User: My target is a four helix bundle protein from a Deltaproteobacteria bacterium, possibly a single domain of it, and I have a 65-residue minibinder.

Target sequence: MSSFEALEVAMQLVGAMAPIIEKVEKRDSGMAKQMRDATTSIPSNLSEGARRRGKDRTYLFSVAAGSAGEVKTQVRVAKAWRYIDDAAFGGVAEWLDRTCAITWRLVNPRR

Starting binder: MKTLLEKLEEMIKETLDFAAKFPDKAPNYIRIFKALKFEAEKDDSEEMKQLVKEIEELIEEYKKQ

Here is the predicted structure of the unmutated complex.
Amino acid sequence: MSSFEALEVAMQLVGAMAPIIEKVEKRDSGMAKQMRDATTSIPSNLSEGARRRGKDRTYLFSVAAGSAGEVKTQVRVAKAWRYIDDAAFGGVAEWLDRTCAITWRLVNPRR
Amino acid sequence: MKTLLEKLEEMIKETLDFAAKFPDKAPNYIRIFKALKFEAEKDDSEEMKQLVKEIEELIEEYKKQ
Repeated sequence: MSSFEALEVAMQLVGAMAPIIEKVEKRDSGMAKQMRDATTSIPSNLSEGARRRGKDRTYLFSVAAGSAGEVKTQVRVAKAWRYIDDAAFGGVAEWLDRTCAITWRLVNPRR
Repeated sequence: MKTLLEKLEEMIKETLDFAAKFPDKAPNYIRIFKALKFEAEKDDSEEMKQLVKEIEELIEEYKKQ
């Protein structure tokens, strides 16, 4: 699994998150700001890590993975608080799962 | 199957679409553009060289924010 593949998946998540963040902004601007920060942090840190080697590379990928987990939690909270409905959640759920999985694999390579 | 060029063009478009909605994250978009440039630079074709120049222009544009 290459860092470029992880970046591709992260960019799909970024696209899917845009309407989520817009909906949350109408109800809770603080949460929407946190979502923007965490969402853009994923591809940003994958991108910087891709250009580095060694421990810096692994660290930056781990930050991206942490940000992916944060976004997943934020979206679950937004759904629970009804800032977004089931349809909106369904539009992002696959990309959240794939982004968390692929960033985890970058941090924990086994082959 | 999408070519590398097609993938890079899509990712540029996705980044630009998101940046239009959320312009306050310019440093993050610059990092993304730098990674796309890094990938494009691995290919010596004239079309990829042209893409590198376009990405460089985007980086400079977002540095002004």

What does the site look like?

Expert: It lies along the target's helices. Target Phe4, Leu7, Met11, Val14, Ala18 and Ile21 form a nonpolar strip, met mostly by binder helix 1. Beside it runs a more polar stretch, including target Arg36, Asp37, Thr40, Ser44, Glu48 and Arg51, which faces binder helix 2 and the loop before it. All structures and binding effects described here are computational estimates that experiments would have to confirm.

User: With the starting binder as the baseline, what does E39M do?

Expert: E39M is predicted to weaken binding greatly. Binder Glu39, in helix 2, rests against target Phe4. Methionine might seem a natural partner for an aromatic ring, but the mutant cannot be placed reliably on the target, and the old contact does not explain why.

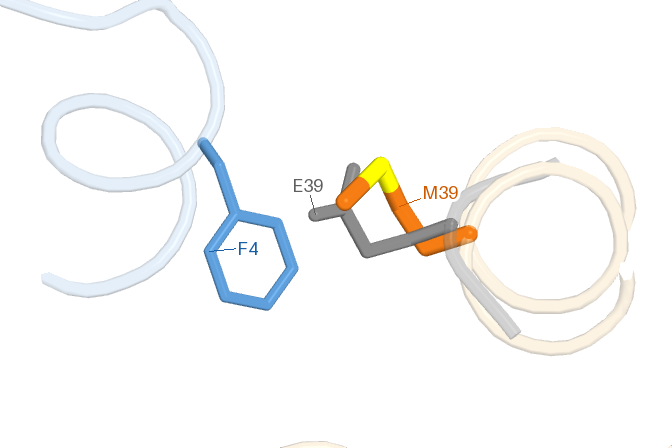
E39M beside target Phe4, with the old side chain in gray, the new one in orange and the target in blue. Here and below, any dashes link polar atoms that lie close in one sampled model; the text goes by what most predictions agree on, which may be fewer bonds.

User: What about L36D?

Expert: This mutant ranks far worse. Binder Leu36, in helix 2, only grazes target Phe4 and Leu7, yet with aspartate no dependable bound arrangement emerges. A charge is probably costly beside these nonpolar residues, and the leucine may also support the binder's own fold.

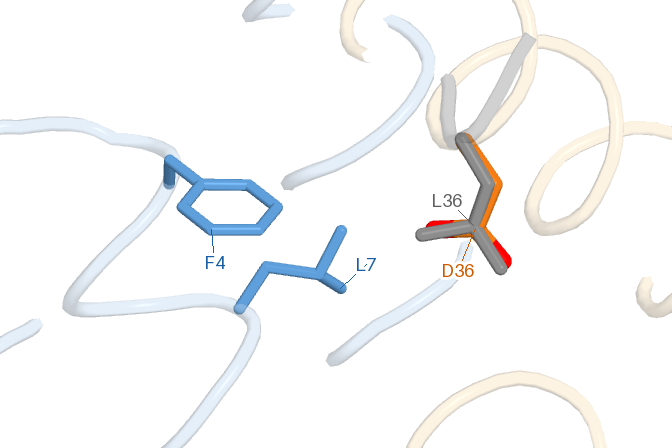
L36D, overlaid on the baseline's pose, with target Phe4 and Leu7.

User: How does K25R fare?

Expert: Predicted affinity is much lower. Lys25, in the binder's loop, lies against target Asp37 and Thr40 and forms a salt bridge with the aspartate. Arginine keeps that bridge and the Thr40 contact, but brings its charge near target Lys33 and Arg36. Binder Lys34 also ends up close to the like charge of target Arg51. Repulsion is a plausible cause of the drop.

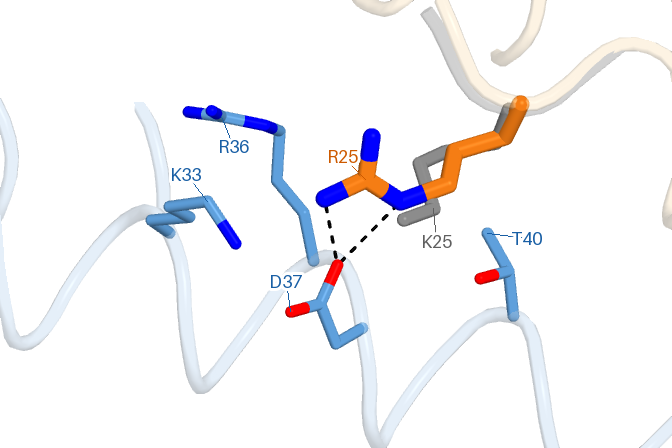
K25R among target Lys33, Arg36, Asp37 and Thr40.

User: And F18R?

Expert: F18R is predicted to weaken binding sharply. Binder Phe18, in helix 1, covers target Val14, Ala18, Ile21 and Thr40, whereas the arginine mutant has no trustworthy placement. This largely nonpolar patch probably cannot compensate a charged group for the water it would shed.

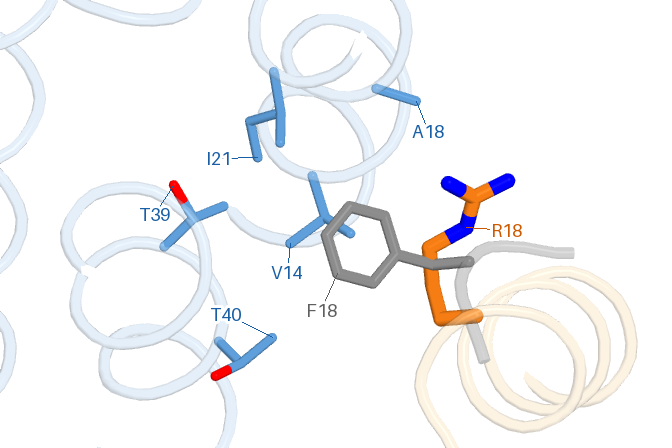
F18R with target Val14, Ala18, Ile21, Thr39 and Thr40.

User: What happens with N28M?

Expert: Predicted affinity is about the same, so the replacement is not kept. Binder Asn28, in helix 2, hydrogen bonds to target Thr40 and Ser44. Methionine touches both without those bonds. Meanwhile binder Phe18 loses contact with target Ala18, Ile21 and Thr40, and the charge of binder Lys34 nears target Arg51. Methionine's larger nonpolar surface may offset these costs.

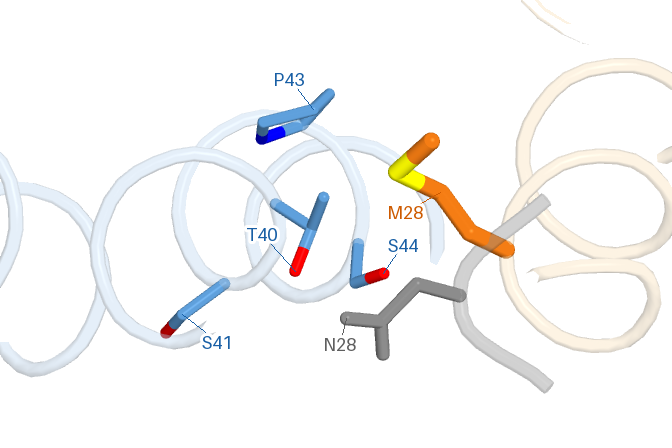
N28M near target Thr40, Ser41, Pro43 and Ser44.

User: What is the effect of R31Y?

Expert: It ranks far worse than the baseline. Binder Arg31, in helix 2, lies against target Ser44 and Glu48, with a hydrogen bond to the former and a salt bridge to the latter. With tyrosine, the binder's position becomes uncertain. A rigid, neutral ring probably substitutes poorly for a flexible, charged chain on this polar surface.

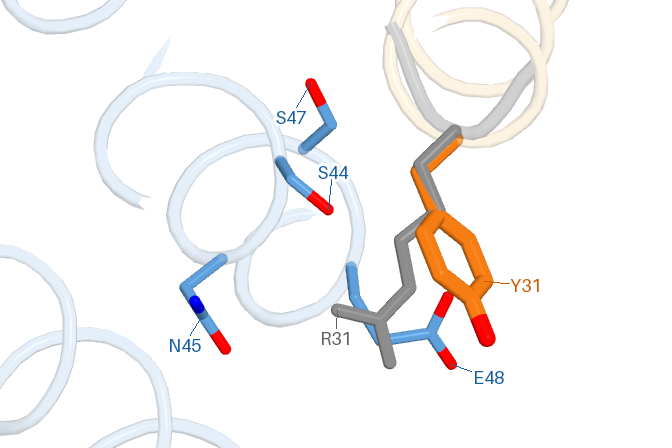
R31Y facing target Ser44, Asn45, Ser47 and Glu48.

User: And tyrosine in F38Y?

Expert: The mutant ranks about level with the baseline, which keeps Phe38. Either ring, projecting from binder helix 2, leans on target Arg51. The added hydroxyl gains no new interaction, which may be why it matters so little.

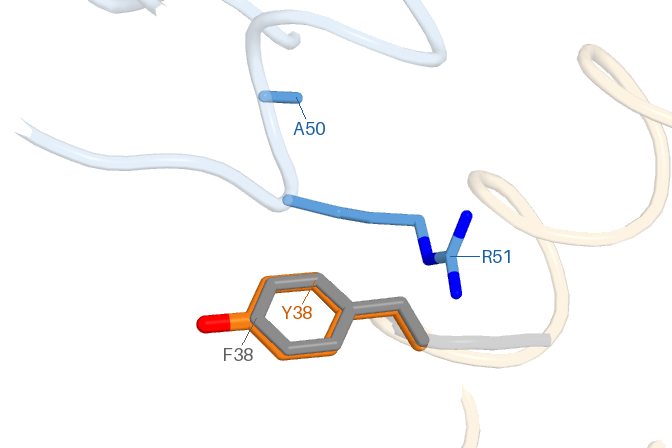
F38Y next to target Ala50 and Arg51.

User: How about R31P?

Expert: Predicted affinity is far lower. Proline only brushes target Ser44, Ser47 and Glu48, giving up the arginine's hydrogen bond and salt bridge. Binder Lys25 also loses its close fit against target Asp37 and Thr40, and binder Asn28 its hydrogen bond to target Ser44. Proline lacks a backbone amide hydrogen, so it may distort helix 2 and shift these neighbours.

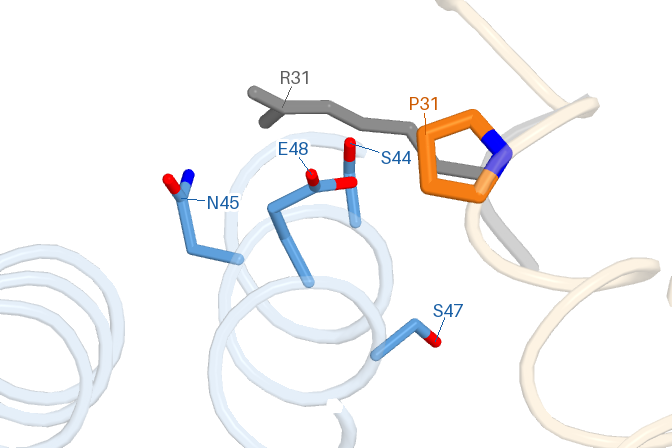
R31P with target Ser44, Asn45, Ser47 and Glu48.

User: What does L8Y do?

Expert: L8Y is predicted to weaken binding severely. Binder Leu8, in helix 1, is among the side chains surrounding target Phe4, and the tyrosine mutant yields no convincing complex. The larger ring and its polar tip may not fit that cluster.

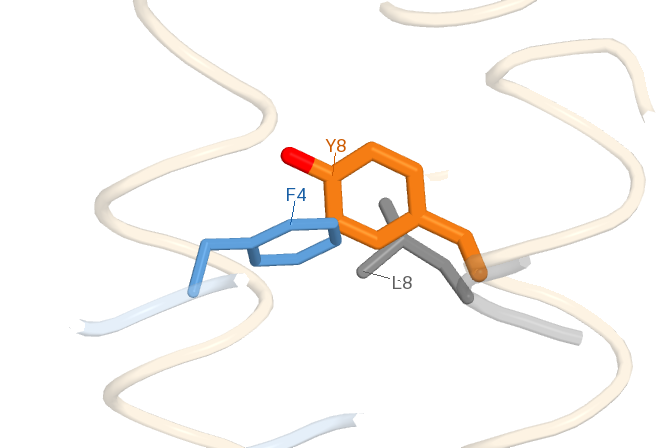
L8Y beside target Phe4.

User: And next door, K7E?

Expert: That mutant ranks much worse. Binder Lys7, in helix 1, lies against target Glu8 and forms a salt bridge with it. The mutant's binding position is unresolved, but glutamate would presumably turn that attraction into repulsion.

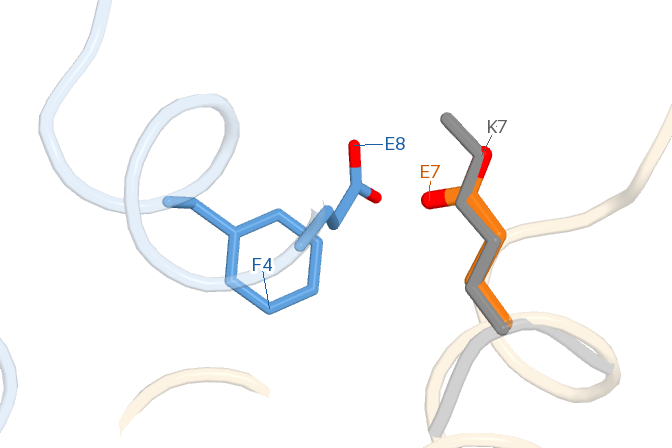
K7E near target Phe4 and Glu8.

User: How does E14I compare?

Expert: E14I is predicted to strengthen binding greatly. Binder Glu14, in helix 1, touches target Met11 and hydrogen bonds to target Gln12. Isoleucine keeps the Met11 contact and also reaches target Val14, while binder Glu10 takes over the bond to Gln12. Farther away, binder Asp24 settles against target Arg36. The likely benefit is that a hydrophobic side chain replaces a charge over the nonpolar strip while target Gln12 still has a partner. This mutant becomes the baseline.

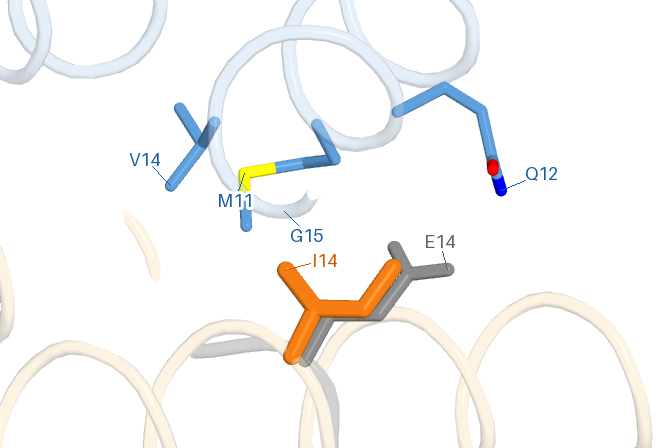
E14I with target Met11, Gln12, Val14 and Gly15.

User: On that baseline, what about K25L?

Expert: Predicted affinity is essentially unchanged, and the baseline stays. Leucine gives up the salt bridge to target Asp37 but fits against target Arg36, Asp37 and Thr40, while binder Asp24 no longer nestles against Arg36. A positive charge therefore seems dispensable at this loop position.

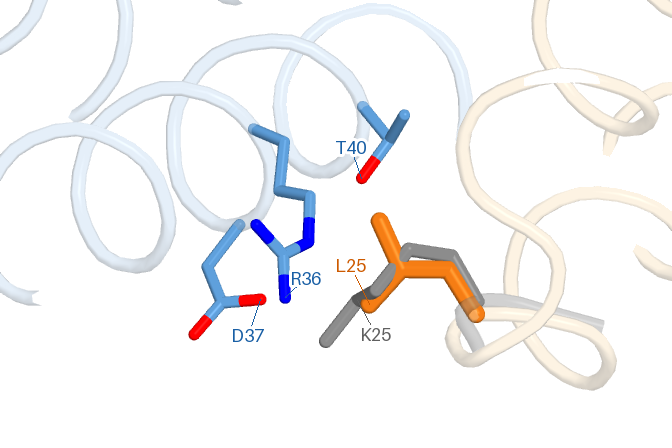
K25L among target Arg36, Asp37 and Thr40.

User: What happens with I32F?

Expert: It ranks far worse. Binder Ile32, in helix 2, contacts target Met11 and Pro43, and so does phenylalanine. The only loss is the close fit of binder Asn28 against target Ser44, which hardly explains so large a drop. The ring may be too bulky for the helices to seat properly.

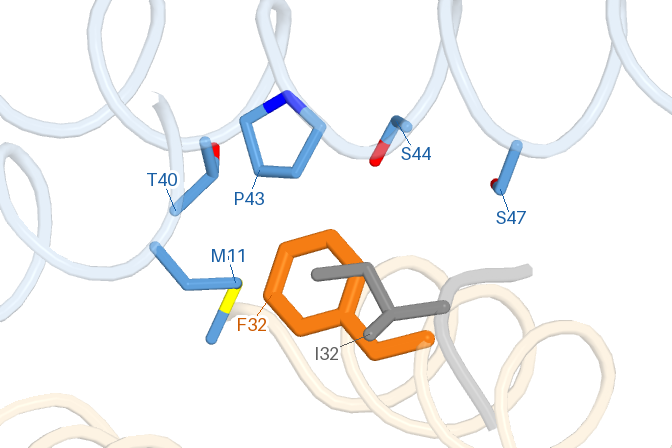
I32F near target Met11, Thr40, Pro43, Ser44 and Ser47.

User: And K25Q?

Expert: Predicted affinity is higher. In place of lysine's salt bridge, glutamine hydrogen bonds to target Asp37 and Thr40 and rests against target Arg36 and Thr40. Binder Phe22 also gains contact with target Glu22. Amid mixed charges, a neutral amide may work by supplying bonds that leucine cannot, without the repulsion that arginine meets. K25Q joins E14I in the baseline.

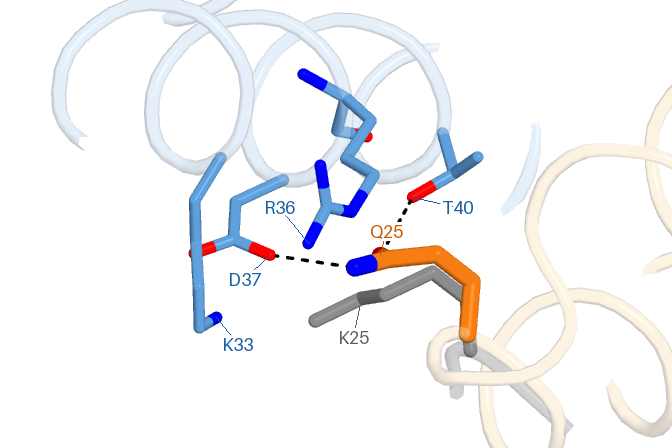
K25Q among target Lys33, Arg36, Asp37 and Thr40.

User: What does F22L do?

Expert: This replacement is predicted to weaken binding, so Phe22 stays. From the binder's loop, phenylalanine spans target Ala18, Ile21, Glu22 and Arg36, whereas leucine reaches only Arg36. Binder Asp24 loses its contact and salt bridge with that arginine, and binder Phe18 parts from target Thr40. Binder Arg31 regains a salt bridge to target Glu48 that the current baseline lacks, though binder Lys34 nears the like charge of target Arg51. Leucine is probably too small to cover this end of the site.

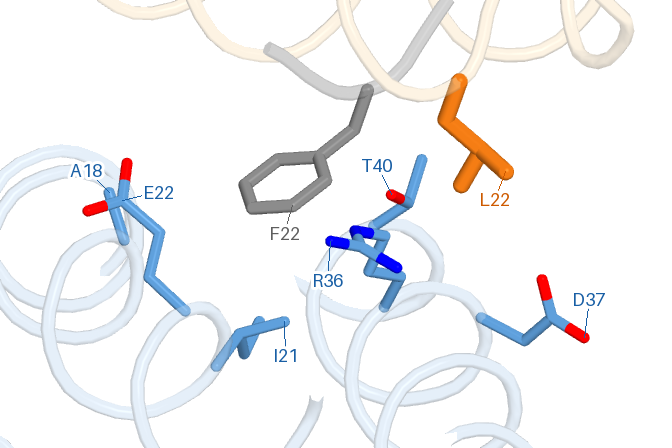
F22L with target Ala18, Ile21, Glu22 and Arg36.

User: How does F18V fare?

Expert: It ranks about the same and is not carried forward. In this baseline, binder Phe18 touches target Val14, Ala18, Ile21, Thr39 and Thr40. Valine retains only Val14, and binder Ile14 loses its own contact with that target residue. The contacts do not explain this tolerance, but comparison with F18R suggests that nonpolar character matters more here than size.

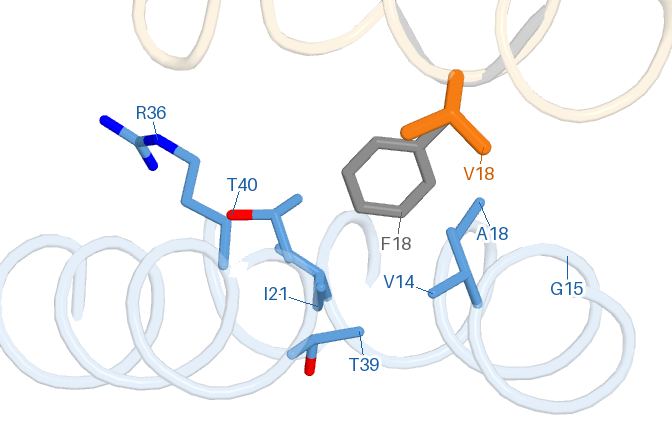
F18V facing target Val14, Ala18, Ile21, Thr39 and Thr40.

User: Which design is best overall?

Expert: The one carrying E14I and K25Q. It ranks far better than the starting binder, and its interface is predicted with confidence.

Final binder: MKTLLEKLEEMIKITLDFAAKFPDQAPNYIRIFKALKFEAEKDDSEEMKQLVKEIEELIEEYKKQ

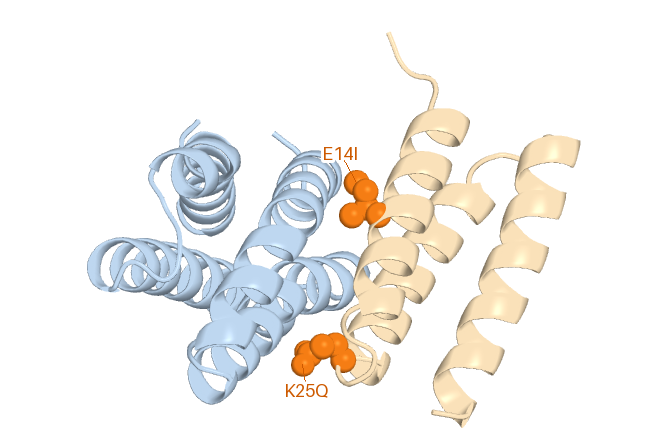
The whole final complex, with the target in pale blue, the binder in pale orange and the E14I and K25Q side chains as orange spheres.

User: So what does this target want from a binder?

Expert: The predictions favor nonpolar side chains along the target's nonpolar strip. That means binder Leu8 and Leu36 near target Phe4, binder Ile14 over target Met11 and Val14, and binder Ile32 against target Met11 and Pro43. Binder position 18 accepts phenylalanine or valine, while position 22 does better with phenylalanine than leucine.

At the polar edges, they favor binder Lys7 opposite target Glu8, a neutral hydrogen bonding Gln25 by target Asp37 and Thr40, and binder Arg31 beside target Ser44. Binder position 28 tolerates methionine and position 38 tyrosine, but position 39 prefers glutamate to methionine for unclear reasons.

They argue against charges facing the nonpolar strip, as tried at binder positions 14, 18 and 36, and against bringing like charges together, as with Glu7 or Arg25 in the binder. They also disfavor bulky rings at binder positions 8, 31 and 32, and proline at position 31 within helix 2.